# Shaping a nanobody against a Seleniivibrio nucleotidyltransferase family protein

The target is a nucleotidyltransferase family protein from Seleniivibrio, possibly a single domain of it.

Target sequence: MRFGLKEETIKAINSVFASYPQIEKAVIFGSRAKGNYREGSDIDICLFGNIDFVLLQNIEISLDALNLPYTIDLVVYDNIQNDELKEHVERVGVSFNITY

Starting nanobody, numbered sequentially along the chain: QVQLQESGGGLVQAGGSLRLSCAASGSGVTFSRMGWYRQAPGKEREFVAGIGRNGVPDYADSVKGRFTISRDNDTVYLQMNSLKPEDTAVYYCAALVRPRGRSGVAEIYWGQGTQVTVSS

Predicted structure:
Amino acid sequence: MRFGLKEETIKAINSVFASYPQIEKAVIFGSRAKGNYREGSDIDICLFGNIDFVLLQNIEISLDALNLPYTIDLVVYDNIQNDELKEHVERVGVSFNITY
Amino acid sequence: QVQLQESGGGLVQAGGSLRLSCAASGSGVTFSRMGWYRQAPGKEREFVAGIGRNGVPDYADSVKGRFTISRDNDTVYLQMNSLKPEDTAVYYCAALVRPRGRSGVAEIYWGQGTQVTVSS
């Protein structure tokens, strides 16, 4: 279990990301990365890559099709304007799509 | 049924401000990413600003520093400052809508649009 998620859940999400070559890296942040999540906490993921808004919507639709009991919130790193949030992702974020 | 109710559009002088609101409602659904698009006459609809449930905003380059998106549950707001004639457009609220419980098809719903006109 990582981030309060079963490995099968993590694998399912990463299978969706793998189908989008524009995604260079996925990083989990927020409460699940810090370890102060609640059982129903959102999964906050920052995506790196050349990802426009239409592509982001398609990724979200693909994630929804997994039928997981979680809300997955996506942000694209290059679109973040708040320096504090960028710093948080850099400091607290943990790679979600580690390839072994 | 899903409803997106927009308000706050109007006519304003260049340099002025407007605040748009969009209240989303619907039984049996949740609202994921919400945001604003705009369409000027003869142009394609373009992204303006978006915000997820985690409160992280996203802005088009053309509005950075002038517009602020915020969200309170299923109501999203767009504070538009330092308005320019180039901001004249119909502004559409959009929301990614997810069926609650069992999976259905997540879809993007659009409001009817609200006119923003910035005069010189």
């Amino acid at each position: 279990m990582r981030f309060g998620l079963k490995e099968e859940t993590i694998k399912a999400i990463n299978s969706v990301f793998a189908s989008y070559p524009q995604i260079e890296k996925a990083v989990i942040f927020g409460s699940r990365a810090k370890g102060n999540y609640r059982e129903g906490s959102d999964i906050d993921i920052c995506l790196f890559g050349n990802i426009d808004f239409v592509l982001l919507q398609n990724i979200e639709i693909s994630l929804d099709a997994l039928n997981l009991p979680y809300t997955i919130d996506l942000v694209v790193y290059d679109n973040i304007q708040n320096d504090e949030l960028k710093e948080h992702v850099e400091r607290v974020g943990v790679s979600f799509n580690i390839t072994y | 049924q899903v409803q997106l109710q927009e308000s706050g559009g109007g006519l304003v002088q260049a340099g002025g401000s407007l605040r748009l609101s969009c209240a989303a409602s619907g039984s049996g659904v949740t609202f994921s990413r919400m945001g604003w698009y705009r369409q000027a006459p003869g142009k394609e609809r373009e992204f303006v600003a978006g915000i997820g449930r985690n409160g992280v905003p996203d802005y088009a380059d053309s509005v950075k520093g002038r517009f602020t998106i915020s969200r309170d549950n299923d109501t999203v707001y767009l504070q538009m400052n330092s308005l320019k004639p180039e901001d004249t457009a119909v502004y559409y609220c959009a929301a990614l809508v997810r069926p609650r419980g069992r999976s259905g098809v997540a879809e993007i719903y659009w409001g009817q649009g609200t006119q923003v006109t910035v005069s010189s």

Every structure and binding outcome here is a computed prediction, and none has been measured.

## The loops facing target E60 and D64

The first variant is R33E/R53E. Binder R33, in CDR1, lies against target F53, L56 and E60, forms a salt bridge with E60 and hydrogen-bonds to the L74 backbone. Binder R53, in CDR2, only grazes target T71 and D73. Judged against the starting design, the variant's predicted hold on the target is far looser.

No reliable pose emerges. Both edits reverse a positive charge near a target carboxylate, so repulsion is a likely cause, though their shares cannot be separated.

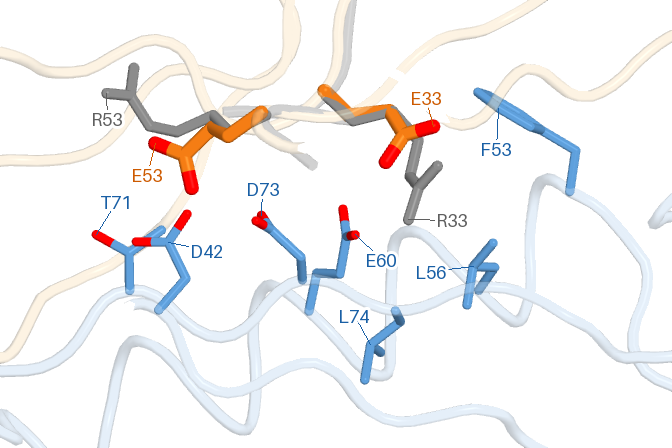
R33E/R53E laid onto the earlier design's pose near target F53, E60 and D73, with old side chains gray, new ones orange and target residues blue. These views use one predicted model apiece and draw its polar contacts as dashes; only those that persist from model to model count as bonds in the text.

R98W/G104L changes two CDR3 residues. Binder R98 forms a salt bridge with target D64, which binder G104 just brushes. Scored against the starting design, this variant's predicted binding is worse.

Its placement is uncertain, so contacts offer no explanation. Tryptophan cannot keep the charge pair, and two bulky hydrophobic groups may be hard to accommodate beside an aspartate.

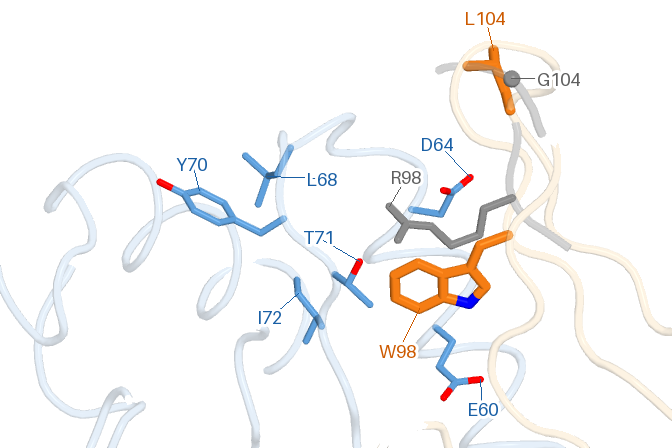
R98W/G104L with target E60, D64, L68 and Y70.

A106I enlarges a CDR3 alanine that rests against target D64. Swapping it in is expected to leave the nanobody a weaker binder.

Again the model settles on no dependable pose. Alanine's methyl group may fit a space too tight for branched isoleucine. The starting design remains the best design so far.

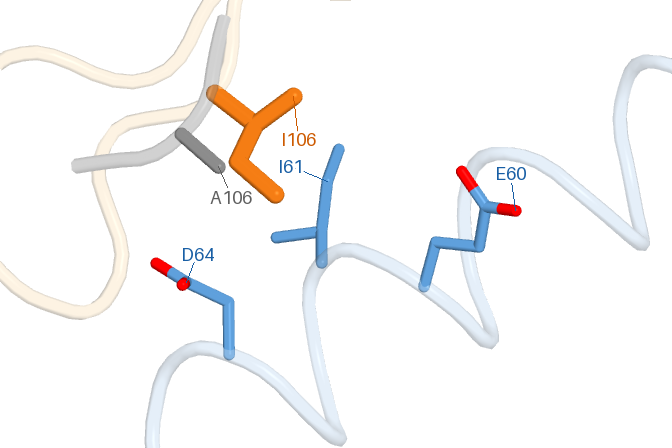
A106I with target E60, I61 and D64.

## The surfaces around target V75 and F53

In N54L/S103P, the CDR2 asparagine being replaced lightly touches target D73 and V75, while the CDR3 serine has no lasting contact. Against the best design so far, the variant's modelled hold is far firmer, and both edits are carried forward.

Binder L54 now packs against target F29, D73 and V75, and binder P103 meets target N67. Binder R53 gains a salt bridge to target D42, and the binder's V105 backbone hydrogen-bonds to target D64. Binder D58 loses its hydrogen bond to target N79, and binder I108 its packing on target Q57. Covering the phenylalanine and valine with leucine plausibly helps, but this pair does not isolate that effect.

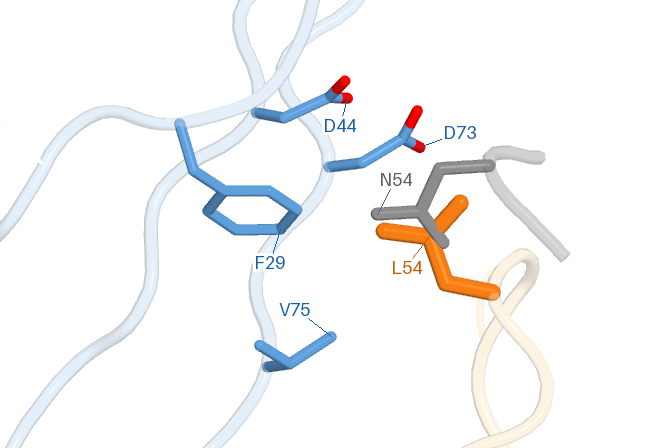
N54L with target F29, D44, D73 and V75.

R33L replaces the arginine that now lies along target F53, L56, Q57 and E60, with its salt bridge to E60 and hydrogen bond to the L74 backbone. The variant's predicted binding is better, and it becomes the best design so far.

Leucine keeps all four packing partners and gives up both polar bonds. The site probably values hydrophobic cover for target F53 and L56 above the charge pair. Burying a charge means stripping away its water, a cost that a salt bridge does not always repay.

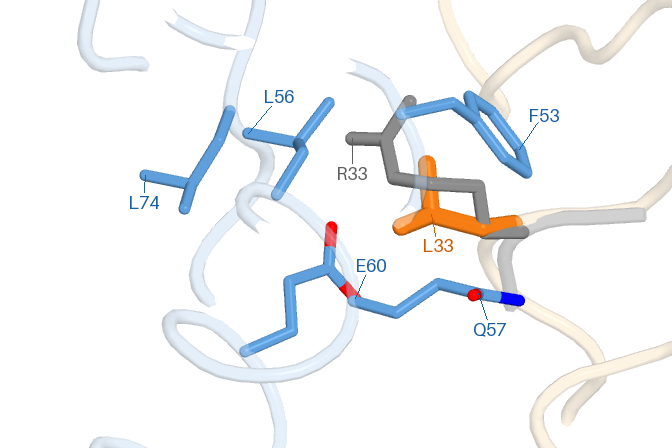
R33L with target F53, L56, Q57, E60 and L74.

## CDR3 and the flanks of CDR2

P103G removes the binder proline that sits against target N67. The edit is expected to leave an about equally good binder, so proline stays.

Glycine makes no steady contact, and the hydrogen bond from the binder's V105 backbone to target D64 disappears. Neither interaction seems to matter much, which points toward L54 as the main source of the gain from N54L/S103P.

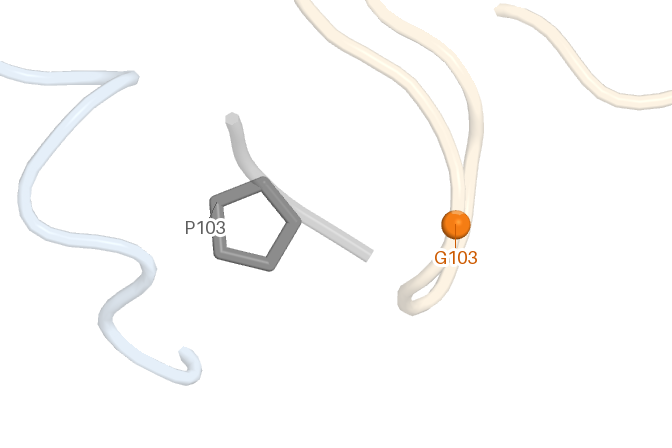
P103G, with the old binder laid onto the new pose and no target residue close enough to be drawn.

P57E/P103W replaces two binder prolines: P57 in CDR2, which rests on target Q81, and P103, again against target N67. Compared with the best design so far, the predicted hold is neither firmer nor looser, and the pair is not kept.

Binder E57 only skims target N79 and Q81, W103 finds no stable partner, and the V105 backbone bond is again lost. Both positions probably lie at the rim, where side chains can turn toward solvent.

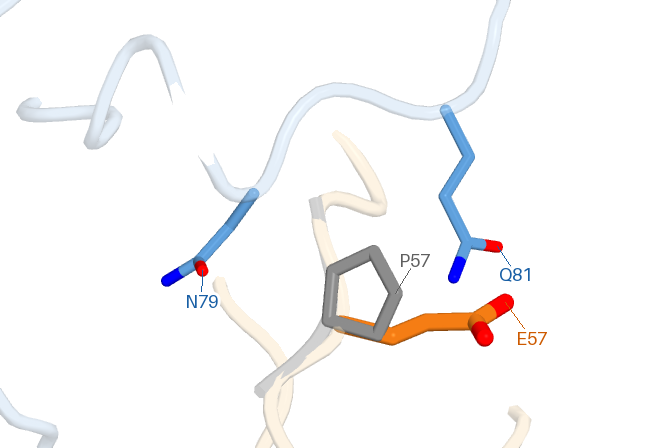
P57E with target N79 and Q81.

V56T/I108L makes two conservative changes. Binder V56, in CDR2, contacts target V75, N79 and I80, whereas binder I108, in CDR3, hardly reaches target Q57. The variant's computed binding is far worse.

Binder T56 keeps target N79 and I80 but loses V75, while L108 is as marginal as its predecessor. Threonine has valine's shape with a hydroxyl in place of one methyl, which probably suits these hydrophobic neighbours poorly. That makes V56T the likelier cause, although it is not tested alone.

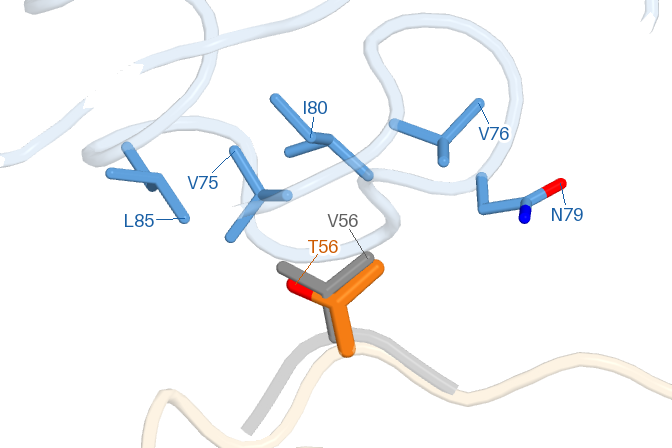
V56T with target V75, V76, N79, I80 and L85.

G50M/I51F enlarges two adjacent CDR2 residues, each in only faint contact with target F53. The pair is predicted to make the nanobody a much weaker binder.

No trustworthy pose is found. The added bulk may crowd target F53 or distort the base of CDR2, since a faint contact need not mean spare room.

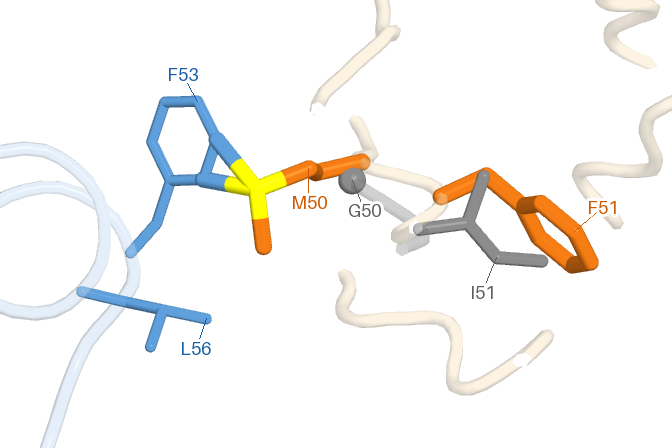
G50M/I51F with target F53 and L56.

## The acidic residues of the helix, strand and loop

S32I/P103E replaces a CDR1 serine that hydrogen-bonds to target E60, along with the proline against target N67. Relative to the best design so far, the modelled hold is firmer, and both edits are carried forward.

Binder I32 packs against target E60, and E103 has no regular contact. Binder R98 gains a hydrogen bond to the target's L68 backbone, while the V105 bond to target D64 is lost. Isoleucine may cover the glutamate's nonpolar stem, and the tolerance of position 103 makes S32I the likelier contributor. An effect of the new charge cannot be excluded.

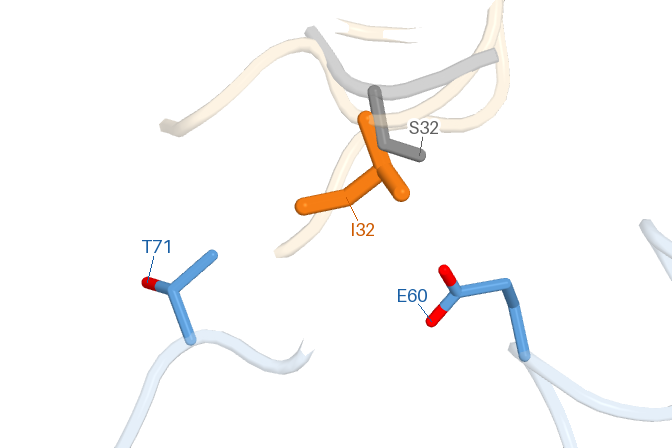
S32I with target E60 and T71.

R53N changes the binder arginine that now forms salt bridges with target D42 and D73 and also lies against D73. Scored against the best design so far, its predicted binding is worse.

Asparagine makes only a hydrogen bond to target D73. Being shorter and neutral, it apparently cannot replace a side chain that spans two carboxylates.

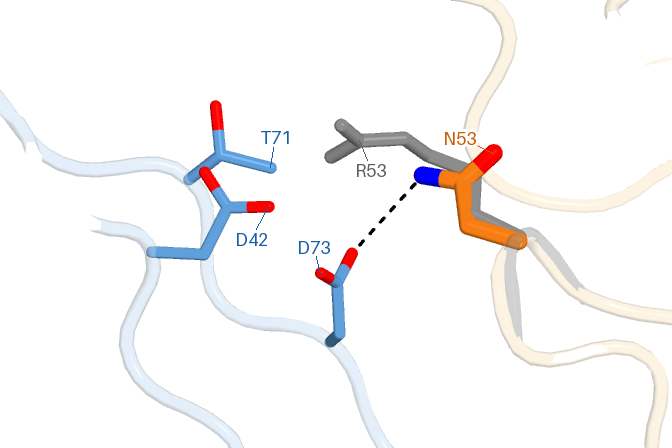
R53N with target D42, T71 and D73.

R53I puts a hydrophobic residue in place of the same bridge between target D42 and D73. This edit is expected to leave a weaker binder.

Isoleucine scarcely contacts target D73 and forms neither salt bridge. Trading arginine for a hydrophobic residue helps at binder position 33, but here the partners are two aspartates, which probably need a countercharge.

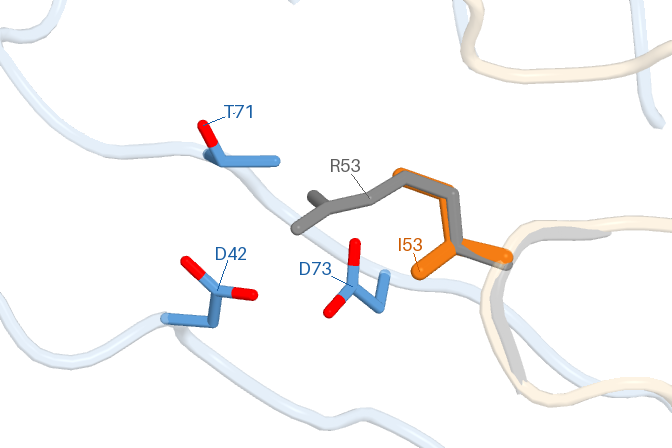
R53I with target D42, T71 and D73.

L33K/R53K introduces two lysines. Binder L33 currently covers target F53, L56 and Q57, and binder R53 pairs with target D42 and D73. The variant's predicted hold is looser than that of the best design so far.

K33 keeps the packing and restores the salt bridge to target E60 and the bond to the L74 backbone, while K53 pairs only with target D42. Binder L96 gains target Q57, but binder I32 loses target E60 and binder L54 loses target D73. Either lysine could be responsible: one returns charge to a site that favors leucine, and the other lacks arginine's broad, forked tip.

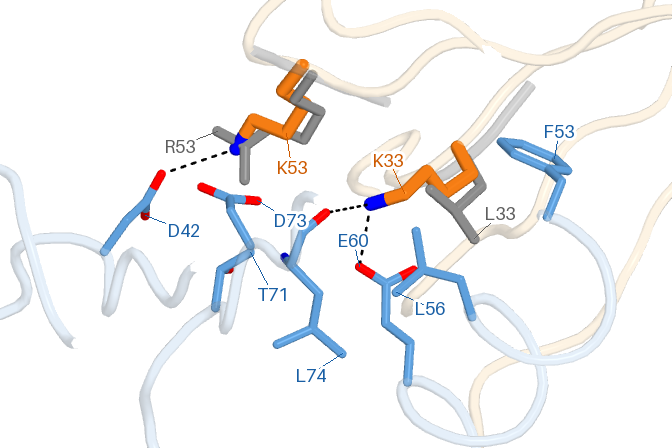
L33K/R53K with target D42, F53, L56, E60, D73 and L74.

## The side chains around target D64, F29 and I61

I51S/R98T shrinks two binder residues. I51 grazes target F53, while R98 lies against target D64, forms a salt bridge with it and hydrogen-bonds to the L68 and Y70 backbones. The variant's computed binding is about equivalent, and the edits are not kept.

S51 still grazes target F53, and T98 retains only the packing on target D64. Binder L96 picks up target Q57 and binder A106 picks up target I61, perhaps in compensation. R98's polar bonds thus look dispensable, suggesting that added bulk was the greater problem in R98W/G104L.

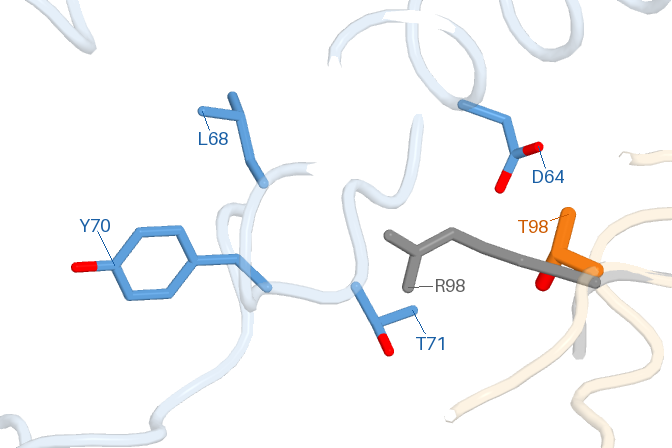
R98T with target D64, L68, Y70 and T71.

R53F/L54F replaces the binder arginine paired with target D42 and D73 and the leucine seated on target F29, D73 and V75. Swapping in the two rings is predicted to give a weaker binder.

Binder F53 lies against target D73 and L74, binder F54 reaches target F29, D44, V75 and L85, and binder D58 gains packing on target N79. This wider coverage apparently fails to make up for the lost salt bridges, consistent with the other edits of R53. Whether L54F alone would help remains open.

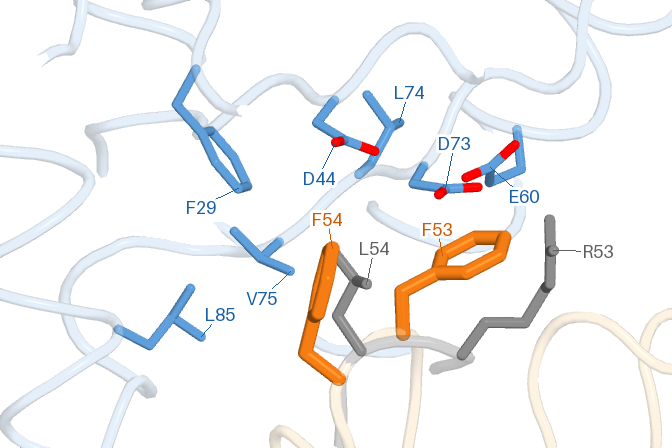
R53F/L54F with target F29, D44, D73, L74, V75 and L85.

I32R/L96T changes two hydrophobic binder residues: I32 rests on target E60, and L96, in CDR3, on target E60 and I61. Against the best design so far, the expected hold is far looser.

R32 keeps the packing and forms salt bridges with target E60 and D64. T96 packs against E60 and hydrogen-bonds to it, but loses I61. Binder Y37 gains target V54, and binder I108 gains target Q57 and I61. The new polar bonds probably do not repay the loss of hydrophobic cover on this helix, though neither edit is isolated.

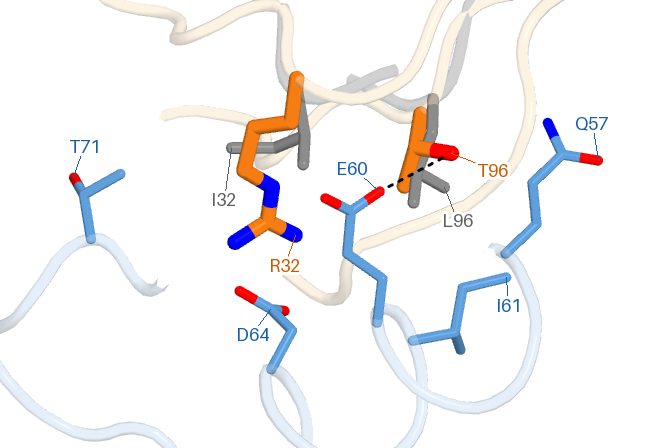
I32R/L96T with target Q57, E60, I61 and D64.

## The assembled interface

The overall best design carries S32I/R33L/N54L/S103E. It is predicted to bind far better than the starting nanobody, and its interface is modelled with confidence.

Final sequence: QVQLQESGGGLVQAGGSLRLSCAASGSGVTFILMGWYRQAPGKEREFVAGIGRLGVPDYADSVKGRFTISRDNDTVYLQMNSLKPEDTAVYYCAALVRPRGREGVAEIYWGQGTQVTVSS

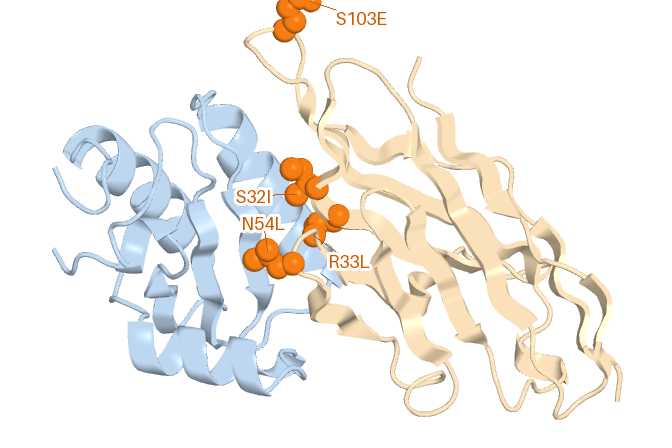
The whole final complex, with the target pale blue, the binder pale orange and the side chains that differ from the start shown as orange spheres.

## What this target wants from a binder

The predictions favor aliphatic side chains along the target helix that runs from F53 to D64, despite its acidic residues. Binder L33 covers target F53, L56 and Q57 and has the most direct support. Binder I32 and L96, supported only by paired edits, cover target E60 and I61. In the binder's framework, F47 adds packing on target F53 and Y37 hydrogen-bonds to target Q57, though neither is varied.

In CDR2, the predictions favor hydrophobic L54 and V56 over target F29, V75 and I80, beside an arginine at binder position 53 that engages both target D42 and D73. Binder position 103 is permissive, and positions 57 and 98 appear to accept some change.

The models argue against replacing binder R53 or enlarging binder A106. Less directly, they disfavor added bulk at binder positions 50 and 51 or 98 and 104, and polar or charged residues at 32, 33, 56 and 96. A salt bridge is not automatically a gain on this target: it is favored at D42 and D73, whereas close nonpolar packing is favored around E60.